The target is a PqqD family protein from Actinomycetes, possibly a single domain of it. Its binding site spans an exposed strand edge, the neighboring helices and their connecting loops.

Target sequence: MSLLQLGNDAILDTTDGVGIILDTREGVYFQLNPTATLMVQTAMTCETEAEALRQLEQRIDASPEQLRAGLTKLIGQLTEHRLLARTDAAR

Starting nanobody: QVQLQESGGGLVQAGGSLRLSCTTSGFSFGLYGMSWFRQAPGEEREFVGAIGLFRGRTDYADSVKGRFTISRDNAKNTFYLQMNSLKTEDTAVYYCAAEEFIRRRPDSEYEYWGQGTQVTVSS

Folding the sequences together gives this model.
Amino acid sequence: MSLLQLGNDAILDTTDGVGIILDTREGVYFQLNPTATLMVQTAMTCETEAEALRQLEQRIDASPEQLRAGLTKLIGQLTEHRLLARTDAAR
Amino acid sequence: QVQLQESGGGLVQAGGSLRLSCTTSGFSFGLYGMSWFRQAPGEEREFVGAIGLFRGRTDYADSVKGRFTISRDNAKNTFYLQMNSLKTEDTAVYYCAAEEFIRRRPDSEYEYWGQGTQVTVSS
Repeated sequence: MSLLQLGNDAILDTTDGVGIILDTREGVYFQLNPTATLMVQTAMTCETEAEALRQLEQRIDASPEQLRAGLTKLIGQLTEHRLLARTDAAR
Repeated sequence: QVQLQESGGGLVQAGGSLRLSCTTSGFSFGLYGMSWFRQAPGEEREFVGAIGLFRGRTDYADSVKGRFTISRDNAKNTFYLQMNSLKTEDTAVYYCAAEEFIRRRPDSEYEYWGQGTQVTVSS
């Protein structure tokens, strides 16, 4: 199970190296900056935050603390836009 | 929220050097790719260069390549434009800009720009 999963109505396209998420329900799209594109791609292939941060640190010239804060912000923005799959958190 | 503020502009003689700064506010400063643009009077704004957050990634307009260098200091939340071998054609207002992580299109308003700093190169 990956750290980040897009919702059923969200389609990621990274063909140009600039990420685009098409929201098929609302008929709009979202453009990701290069950092956010890498973070989404990495989080979709990693099972843990630690693994994702390790990979991101190799590619992005930022501290681990900045990367963690950025990843948290990105996930919050994706959630706010309703682009993530619903996940069952421990309750 | 990212806010950008340029500084370091001024009057300099041709052949001289000047370093511009772009100070940002926000907890995720190191995660935004930054670009420099410039606009001379009566002309369209033109791209000068960009620094991405991927290691080793910079891009420059042909007109400034080899003379200008973009760098960053994450501890100071600051991007720099080092301008060497300045020419009178470099006279312009210089702007820094950043893209938010996610922009909703077509009605996006999340692109960030500074207010600009004047650079004047005299012969």

Numbering is sequential along each chain, without an antibody scheme. All structures and binding effects here were predicted by computation, and none was measured. Each mutant was built on the baseline, the best design up to that point.

## Mutant 1: CDR1 and CDR3

Gly33 to Asp in CDR1 and Arg103 to Tyr in CDR3 scored above the start and became the baseline. Tyr103 kept arginine's hydrogen bonds to target Gln31, including the backbone pairing, and added packing against it. Asp33 brushed target Pro34, where glycine had made no stable contact. A flat ring may suit the glutamine's amide, though neither mutation was tested alone.

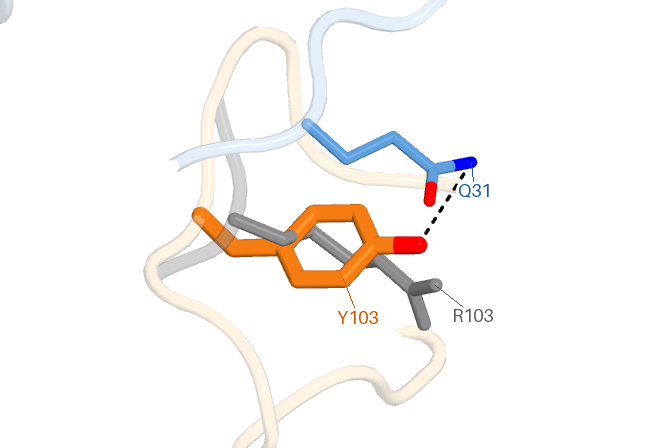
Arg103 to Tyr beside target Gln31, with the old side chain gray, the new one orange and the target blue. Here and below, any dashes link polar atoms that lie close in one sampled model; a bond that most other predictions lack is treated as absent in the text.

## Mutant 2: positions 28, 102 and 103

Ser28 to Asn in CDR1, with Ile102 to Gln and Tyr103 to Trp in CDR3, brought a large predicted loss. The nanobody could not be placed reliably. Ile102 had rested against target Phe30, Leu32, Gln77 and His81, a partly greasy patch that a polar amide probably fitted poorly.

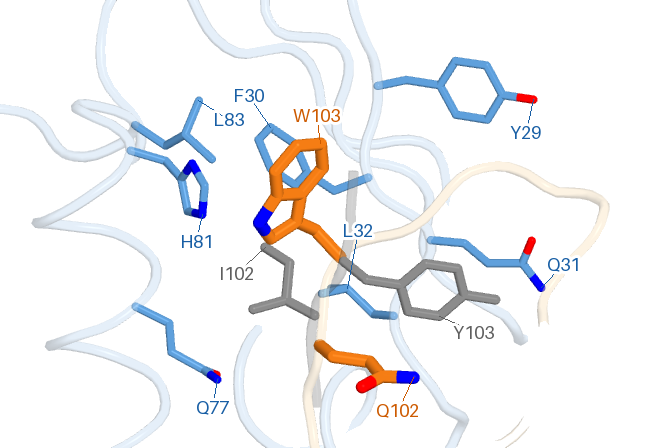
Tyr103 to Trp and Ile102 to Gln near target Phe30, Gln31 and Leu32.

## Mutant 3: positions 28, 101 and 105

Ser28 to Thr, Phe101 to Leu and Arg105 to Val scored level with the baseline and were not kept. Thr28 still met target Gln66. In CDR3, Leu101 gave up target Thr35, Met39 and Gly70, while Val105 lost target Gln31. Their backbone bonds to target Asn33 and Tyr29 survived, which may explain why smaller side chains were tolerated.

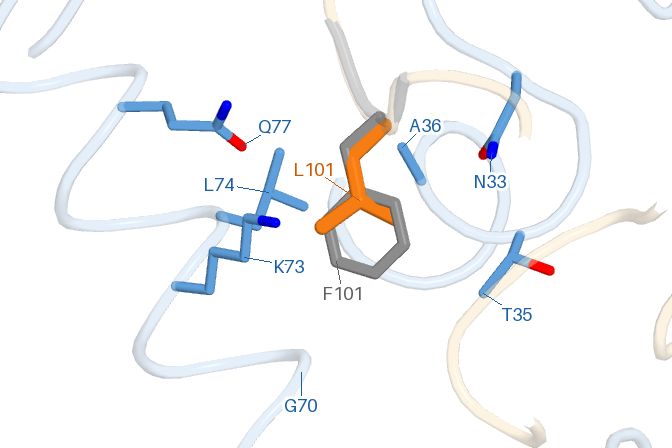
Phe101 to Leu among target Asn33, Ala36, Lys73 and Leu74.

## Mutant 4: positions 54 and 104

Phe54 to Tyr in CDR2 and Arg104 to Phe in CDR3 scored below the baseline, leaving the binding mode uncertain. Phe54 had leaned on target Pro34 and Leu38, and Arg104 on target Val28 and Phe30. A rigid ring may have replaced the flexible arginine badly, but the two effects could not be separated.

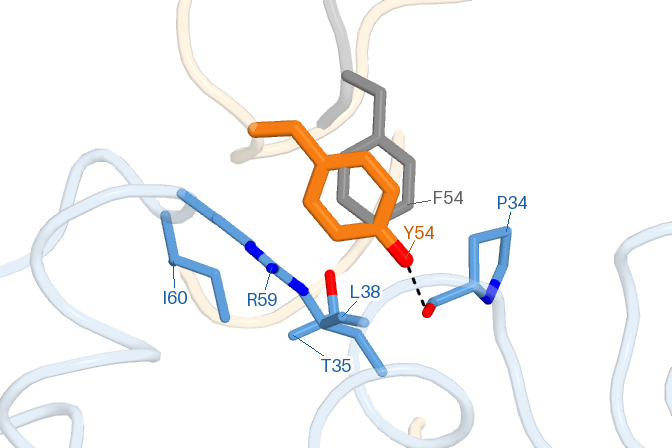
Phe54 to Tyr near target Pro34, Leu38 and Arg59.

## Mutant 5: three aromatic rings

Leu31 to Phe in CDR1, Leu53 to Tyr in CDR2 and Ile102 to Tyr scored far below the baseline. No convincing complex emerged. The leucines had touched target Gly70 and Thr35, respectively, and Ile102 the patch around target Phe30. Bulkier rings could have crowded any of these spots.

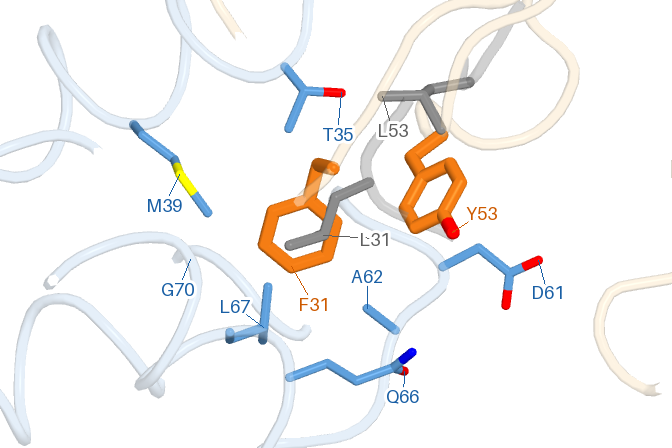
Leu31 to Phe and Leu53 to Tyr near target Thr35, Asp61 and Gly70.

## Mutant 6: positions 53 and 102

Pairing Leu53 to Tyr with Ile102 to Asn gave a large predicted loss and no dependable binding geometry. Asparagine is close to isoleucine in size but polar, so it plausibly made a poor partner for target Phe30 and Leu32. Tyr53, shared with the previous mutant, may also have contributed.

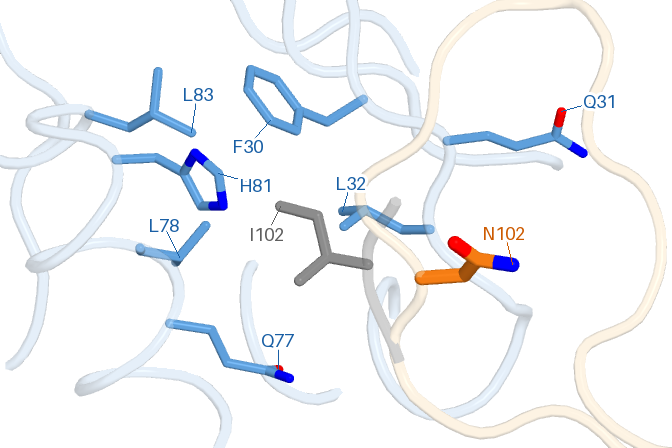
Ile102 to Asn near target Phe30, Leu32, Gln77 and His81.

## Mutant 7: neighbors in CDR3

Glu100 to Asp and Phe101 to Leu scored below the baseline. Position 100 traded a hydrogen bond to target Gln77 for a backbone bond to target Asn33 and a salt bridge with target Lys73. Leu101 lost target Thr35 and Met39. Leucine had been tolerated in mutant 3, casting suspicion on the shorter acid, although its contacts did not explain the loss.

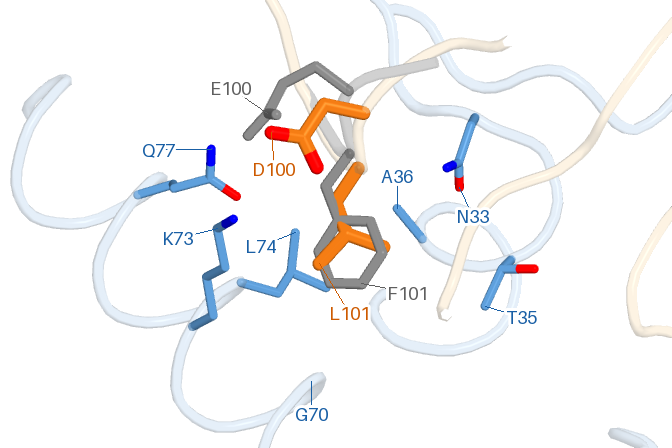
Phe101 to Leu and Glu100 to Asp beside target Asn33, Lys73 and Gln77.

## Mutant 8: smaller side chains

Phe101 to Thr and Arg104 to Gly produced a large predicted loss, with the complex left unresolved. Threonine offered less surface to the target helices, and glycine removed the side chain that had lain against target Val28 and Phe30. Glycine may also have loosened the CDR3 stretch that paired with the target strand.

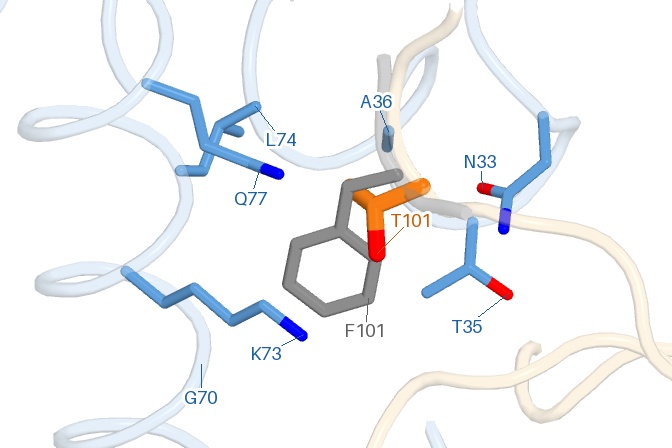
Phe101 to Thr near target Ala36, Gly70 and Leu74.

## Mutant 9: positions 32, 101 and 103

Tyr32 to Thr in CDR1, Phe101 to Tyr and Tyr103 to Asn together scored below the baseline. Tyr101 preserved most of phenylalanine's contacts. However, Thr32 lost the hydrogen bond to target Lys73, and Asn103 held target Gln31 only through the backbone. The two shortened side chains seemed the likelier cause.

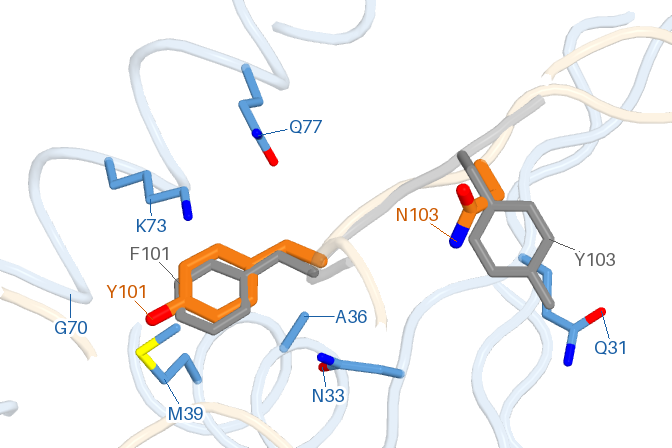
Phe101 to Tyr and Tyr103 to Asn with target Gln31, Met39 and Lys73.

## Mutant 10: positions 29 and 103

Phe29 to Val in CDR1 and Tyr103 to Glu led to a predicted loss. Val29 dropped a faint contact with target Gln66. Glu103 retained backbone pairing with target Gln31 but lost tyrosine's packing and additional hydrogen bond, again suggesting that the ring was useful there.

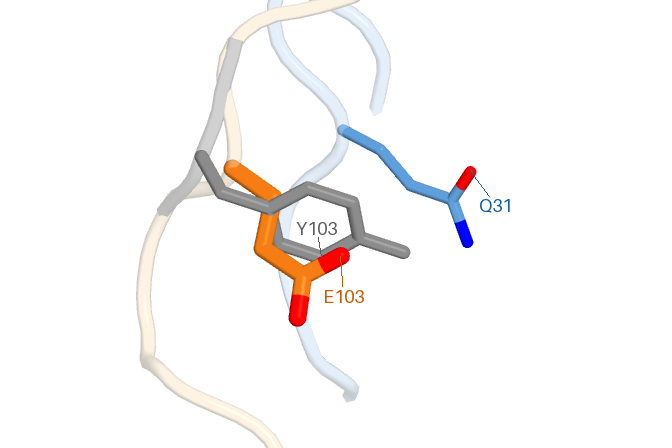
Tyr103 to Glu beside target Gln31.

## Mutant 11: positions 28, 101 and 103

Ser28 to Thr, Phe101 to Met and Tyr103 to Arg made little predicted difference, so the baseline stayed. Thr28 only grazed target Lys73, Met101 packed against just Ala36 and Leu74 of the target, and Arg103 kept only its backbone bond. Backbone pairing at both 101 and 103 persisted, but the contacts did not show why thinner packing cost so little.

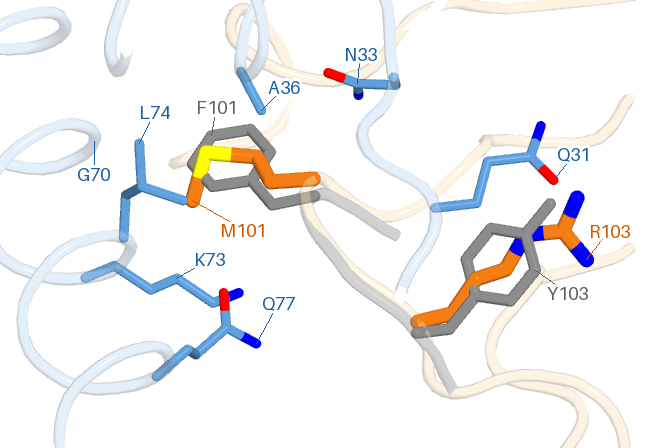
Phe101 to Met and Tyr103 to Arg near target Gln31, Ala36 and Leu74.

## Mutant 12: CDR2 and CDR3

Phe54 to Tyr and Arg57 to Ser in CDR2, with Phe101 to Pro, delivered a predicted gain, and all were carried forward. Tyr54 kept target Leu38 and exchanged target Pro34 for Arg59. Position 57 made no lasting contact before or after.

Pro101 shed phenylalanine's packing yet retained the backbone bond to target Asn33, while binder Leu31 gained contacts with target Asn33 and Lys73. Proline may have stiffened CDR3 and made room for CDR1, though its contribution was not isolated.

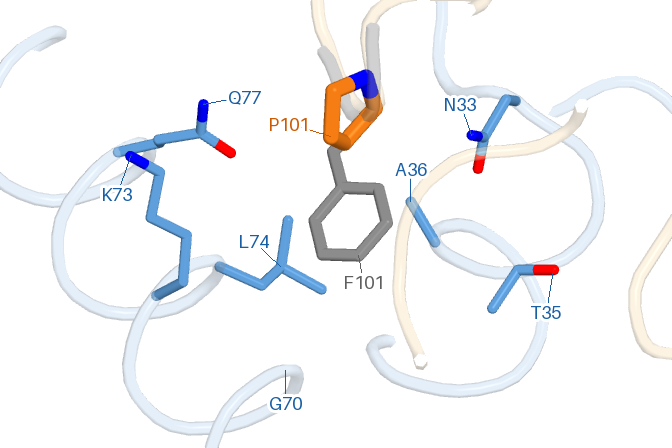
Phe101 to Pro among target Asn33, Ala36, Lys73 and Leu74.

## Mutant 13: within CDR1

Gly30 to Arg and Asp33 to Gly scored below the new baseline. Gly30 had skimmed target Thr35, Met39, Ala62 and Gln66, whereas arginine found no steady partner. Gly33 lost aspartate's hydrogen bond to target Thr35 and most of its contact with target Asn33. Either added bulk at 30 or the missing polar group could have mattered.

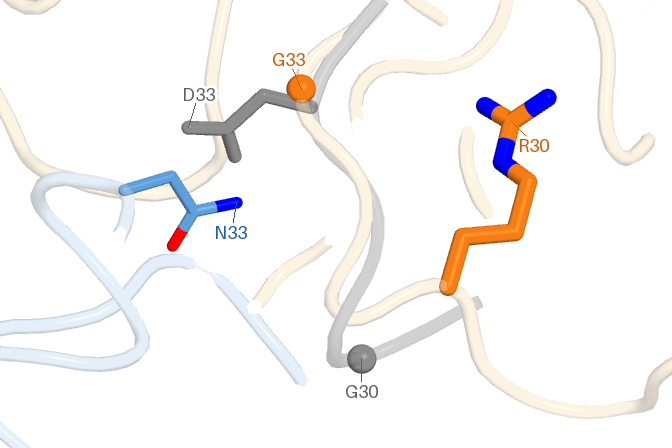
Gly30 to Arg and Asp33 to Gly near target Asn33, with the old binder overlaid on the new pose.

## Mutant 14: positions 55, 99 and 102

With Arg55 to Thr in CDR2, plus Glu99 to Tyr and Ile102 to Thr in CDR3, the design scored far below the baseline. Its placement on the target was unreliable. Arg55 had lightly touched target Arg59, and Glu99 had engaged target Asn33. Threonine kept isoleucine's branching but was smaller and more polar, probably a poor trade beside target Phe30 and Leu32.

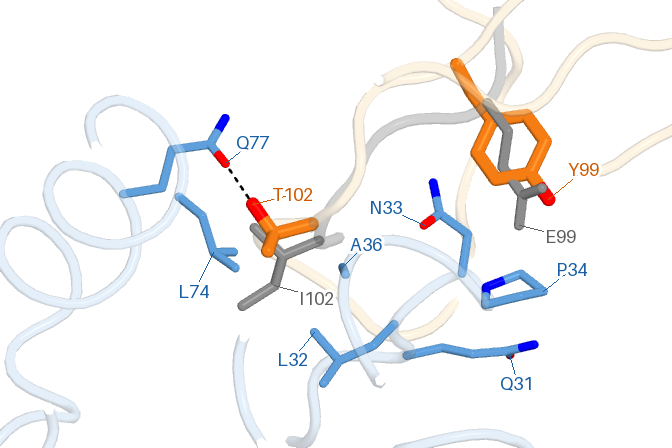
Ile102 to Thr and Glu99 to Tyr near target Leu32, Asn33 and Gln77.

## Mutant 15: positions 31 and 101

Leu31 to Trp and Pro101 to Tyr caused a large predicted loss, and no credible bound arrangement appeared. Leu31 had been nestled against target Gly70, Lys73 and Leu74, a surface once covered by binder Phe101. Tyr101 had fitted there in mutant 9, so tryptophan may have been too large, or the two rings may have competed for space.

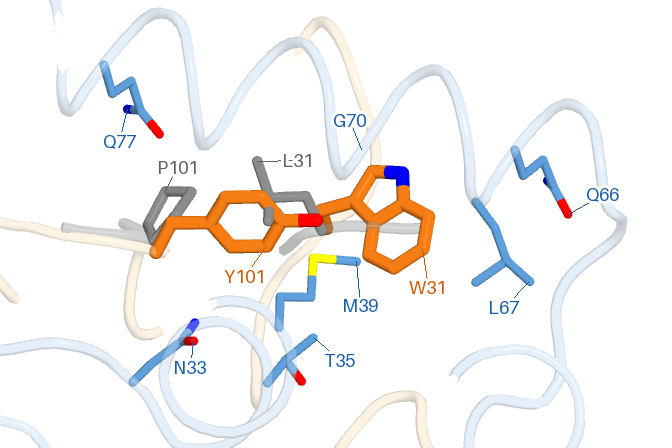
Leu31 to Trp and Pro101 to Tyr near target Asn33, Met39 and Gly70.

## Mutant 16: positions 33 and 103

Asp33 to Thr and Tyr103 to Pro scored far below the baseline, without a trustworthy complex. Asp33 had contacted target Asn33 and Thr35, while Tyr103 had paired with the backbone of target Gln31. Proline has no amide hydrogen to donate, so it probably disrupted that pairing as well as removing the aromatic ring.

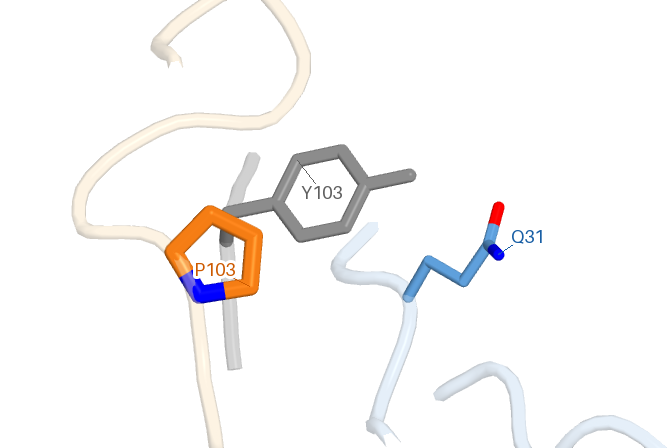
Tyr103 to Pro beside target Gln31.

## Mutant 17: positions 28 and 99

Ser28 to Trp and Glu99 to Lys yielded a predicted gain, and both were kept. Serine had merely grazed a target helix, but tryptophan spread across target Met39, Ile60, Ala62, Gln66, Leu67 and Gly70. Lys99 lost glutamate's contacts with target Asn33.

Elsewhere, binder Glu100 gained a salt bridge to target Lys73, and binder Tyr54 engaged target Thr35, while binder Asp33 and Leu53 lost hydrogen bonds. Covering a largely hydrophobic patch with tryptophan was a plausible source of the gain, although the charge reversal may have helped.

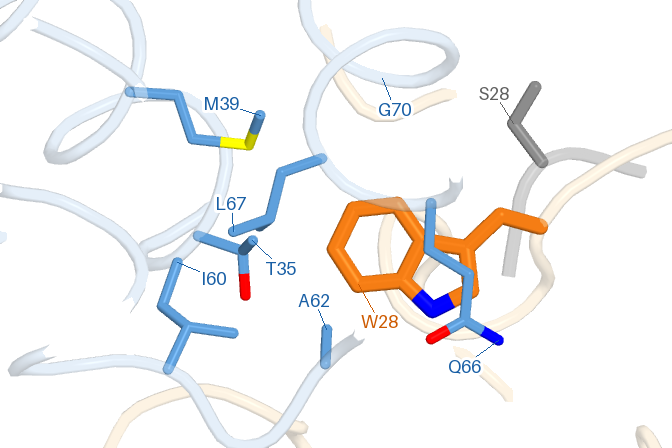
Ser28 to Trp against target Met39, Ile60, Gln66 and Leu67.

## The resulting design

Mutant 17 was the best overall and scored far above the start, with moderate confidence in its predicted interface. It carried Ser28 to Trp, Gly33 to Asp, Phe54 to Tyr, Arg57 to Ser, Glu99 to Lys, Phe101 to Pro and Arg103 to Tyr.

Final sequence: QVQLQESGGGLVQAGGSLRLSCTTSGFWFGLYDMSWFRQAPGEEREFVGAIGLYRGSTDYADSVKGRFTISRDNAKNTFYLQMNSLKTEDTAVYYCAAKEPIYRRPDSEYEYWGQGTQVTVSS

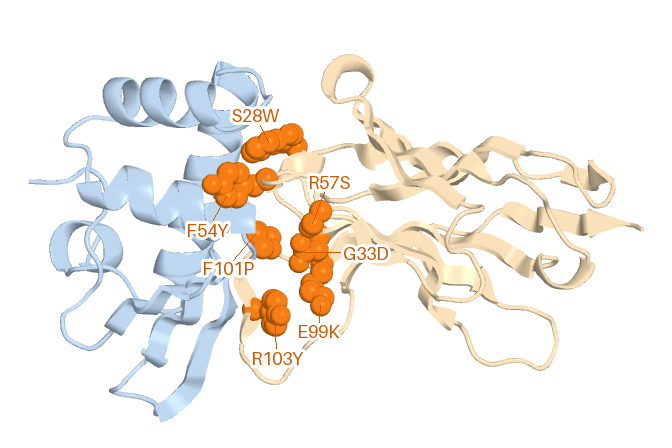
The whole final complex, with the target pale blue, the binder pale orange and side chains changed from the start as orange spheres.

## What this target wants

The predictions favored a CDR3 laid along the target strand, with binder positions 101, 103 and 105 pairing with the backbones of target Asn33, Gln31 and Tyr29. They favored hydrophobic Ile102 against target Phe30 and Leu32, and Tyr103 over target Gln31. Position 101 was more permissive, accepting leucine, methionine or proline in suitable combinations.

On the helical side, the preferred design placed a broad aromatic at 28 near target Met39 and Leu67, a compact leucine at 31, tyrosine at 54 by target Leu38, and glutamate at 100 facing target Lys73.

The predictions argued against polar or bulky replacements for binder Ile102, proline or short polar residues at 103, aromatic rings at 31 or 53, and replacing Arg104. Because every mutant combined changes, these preferences remain inferences from patterns. The most consistent was at Ile102, where every replacement came with a large predicted loss.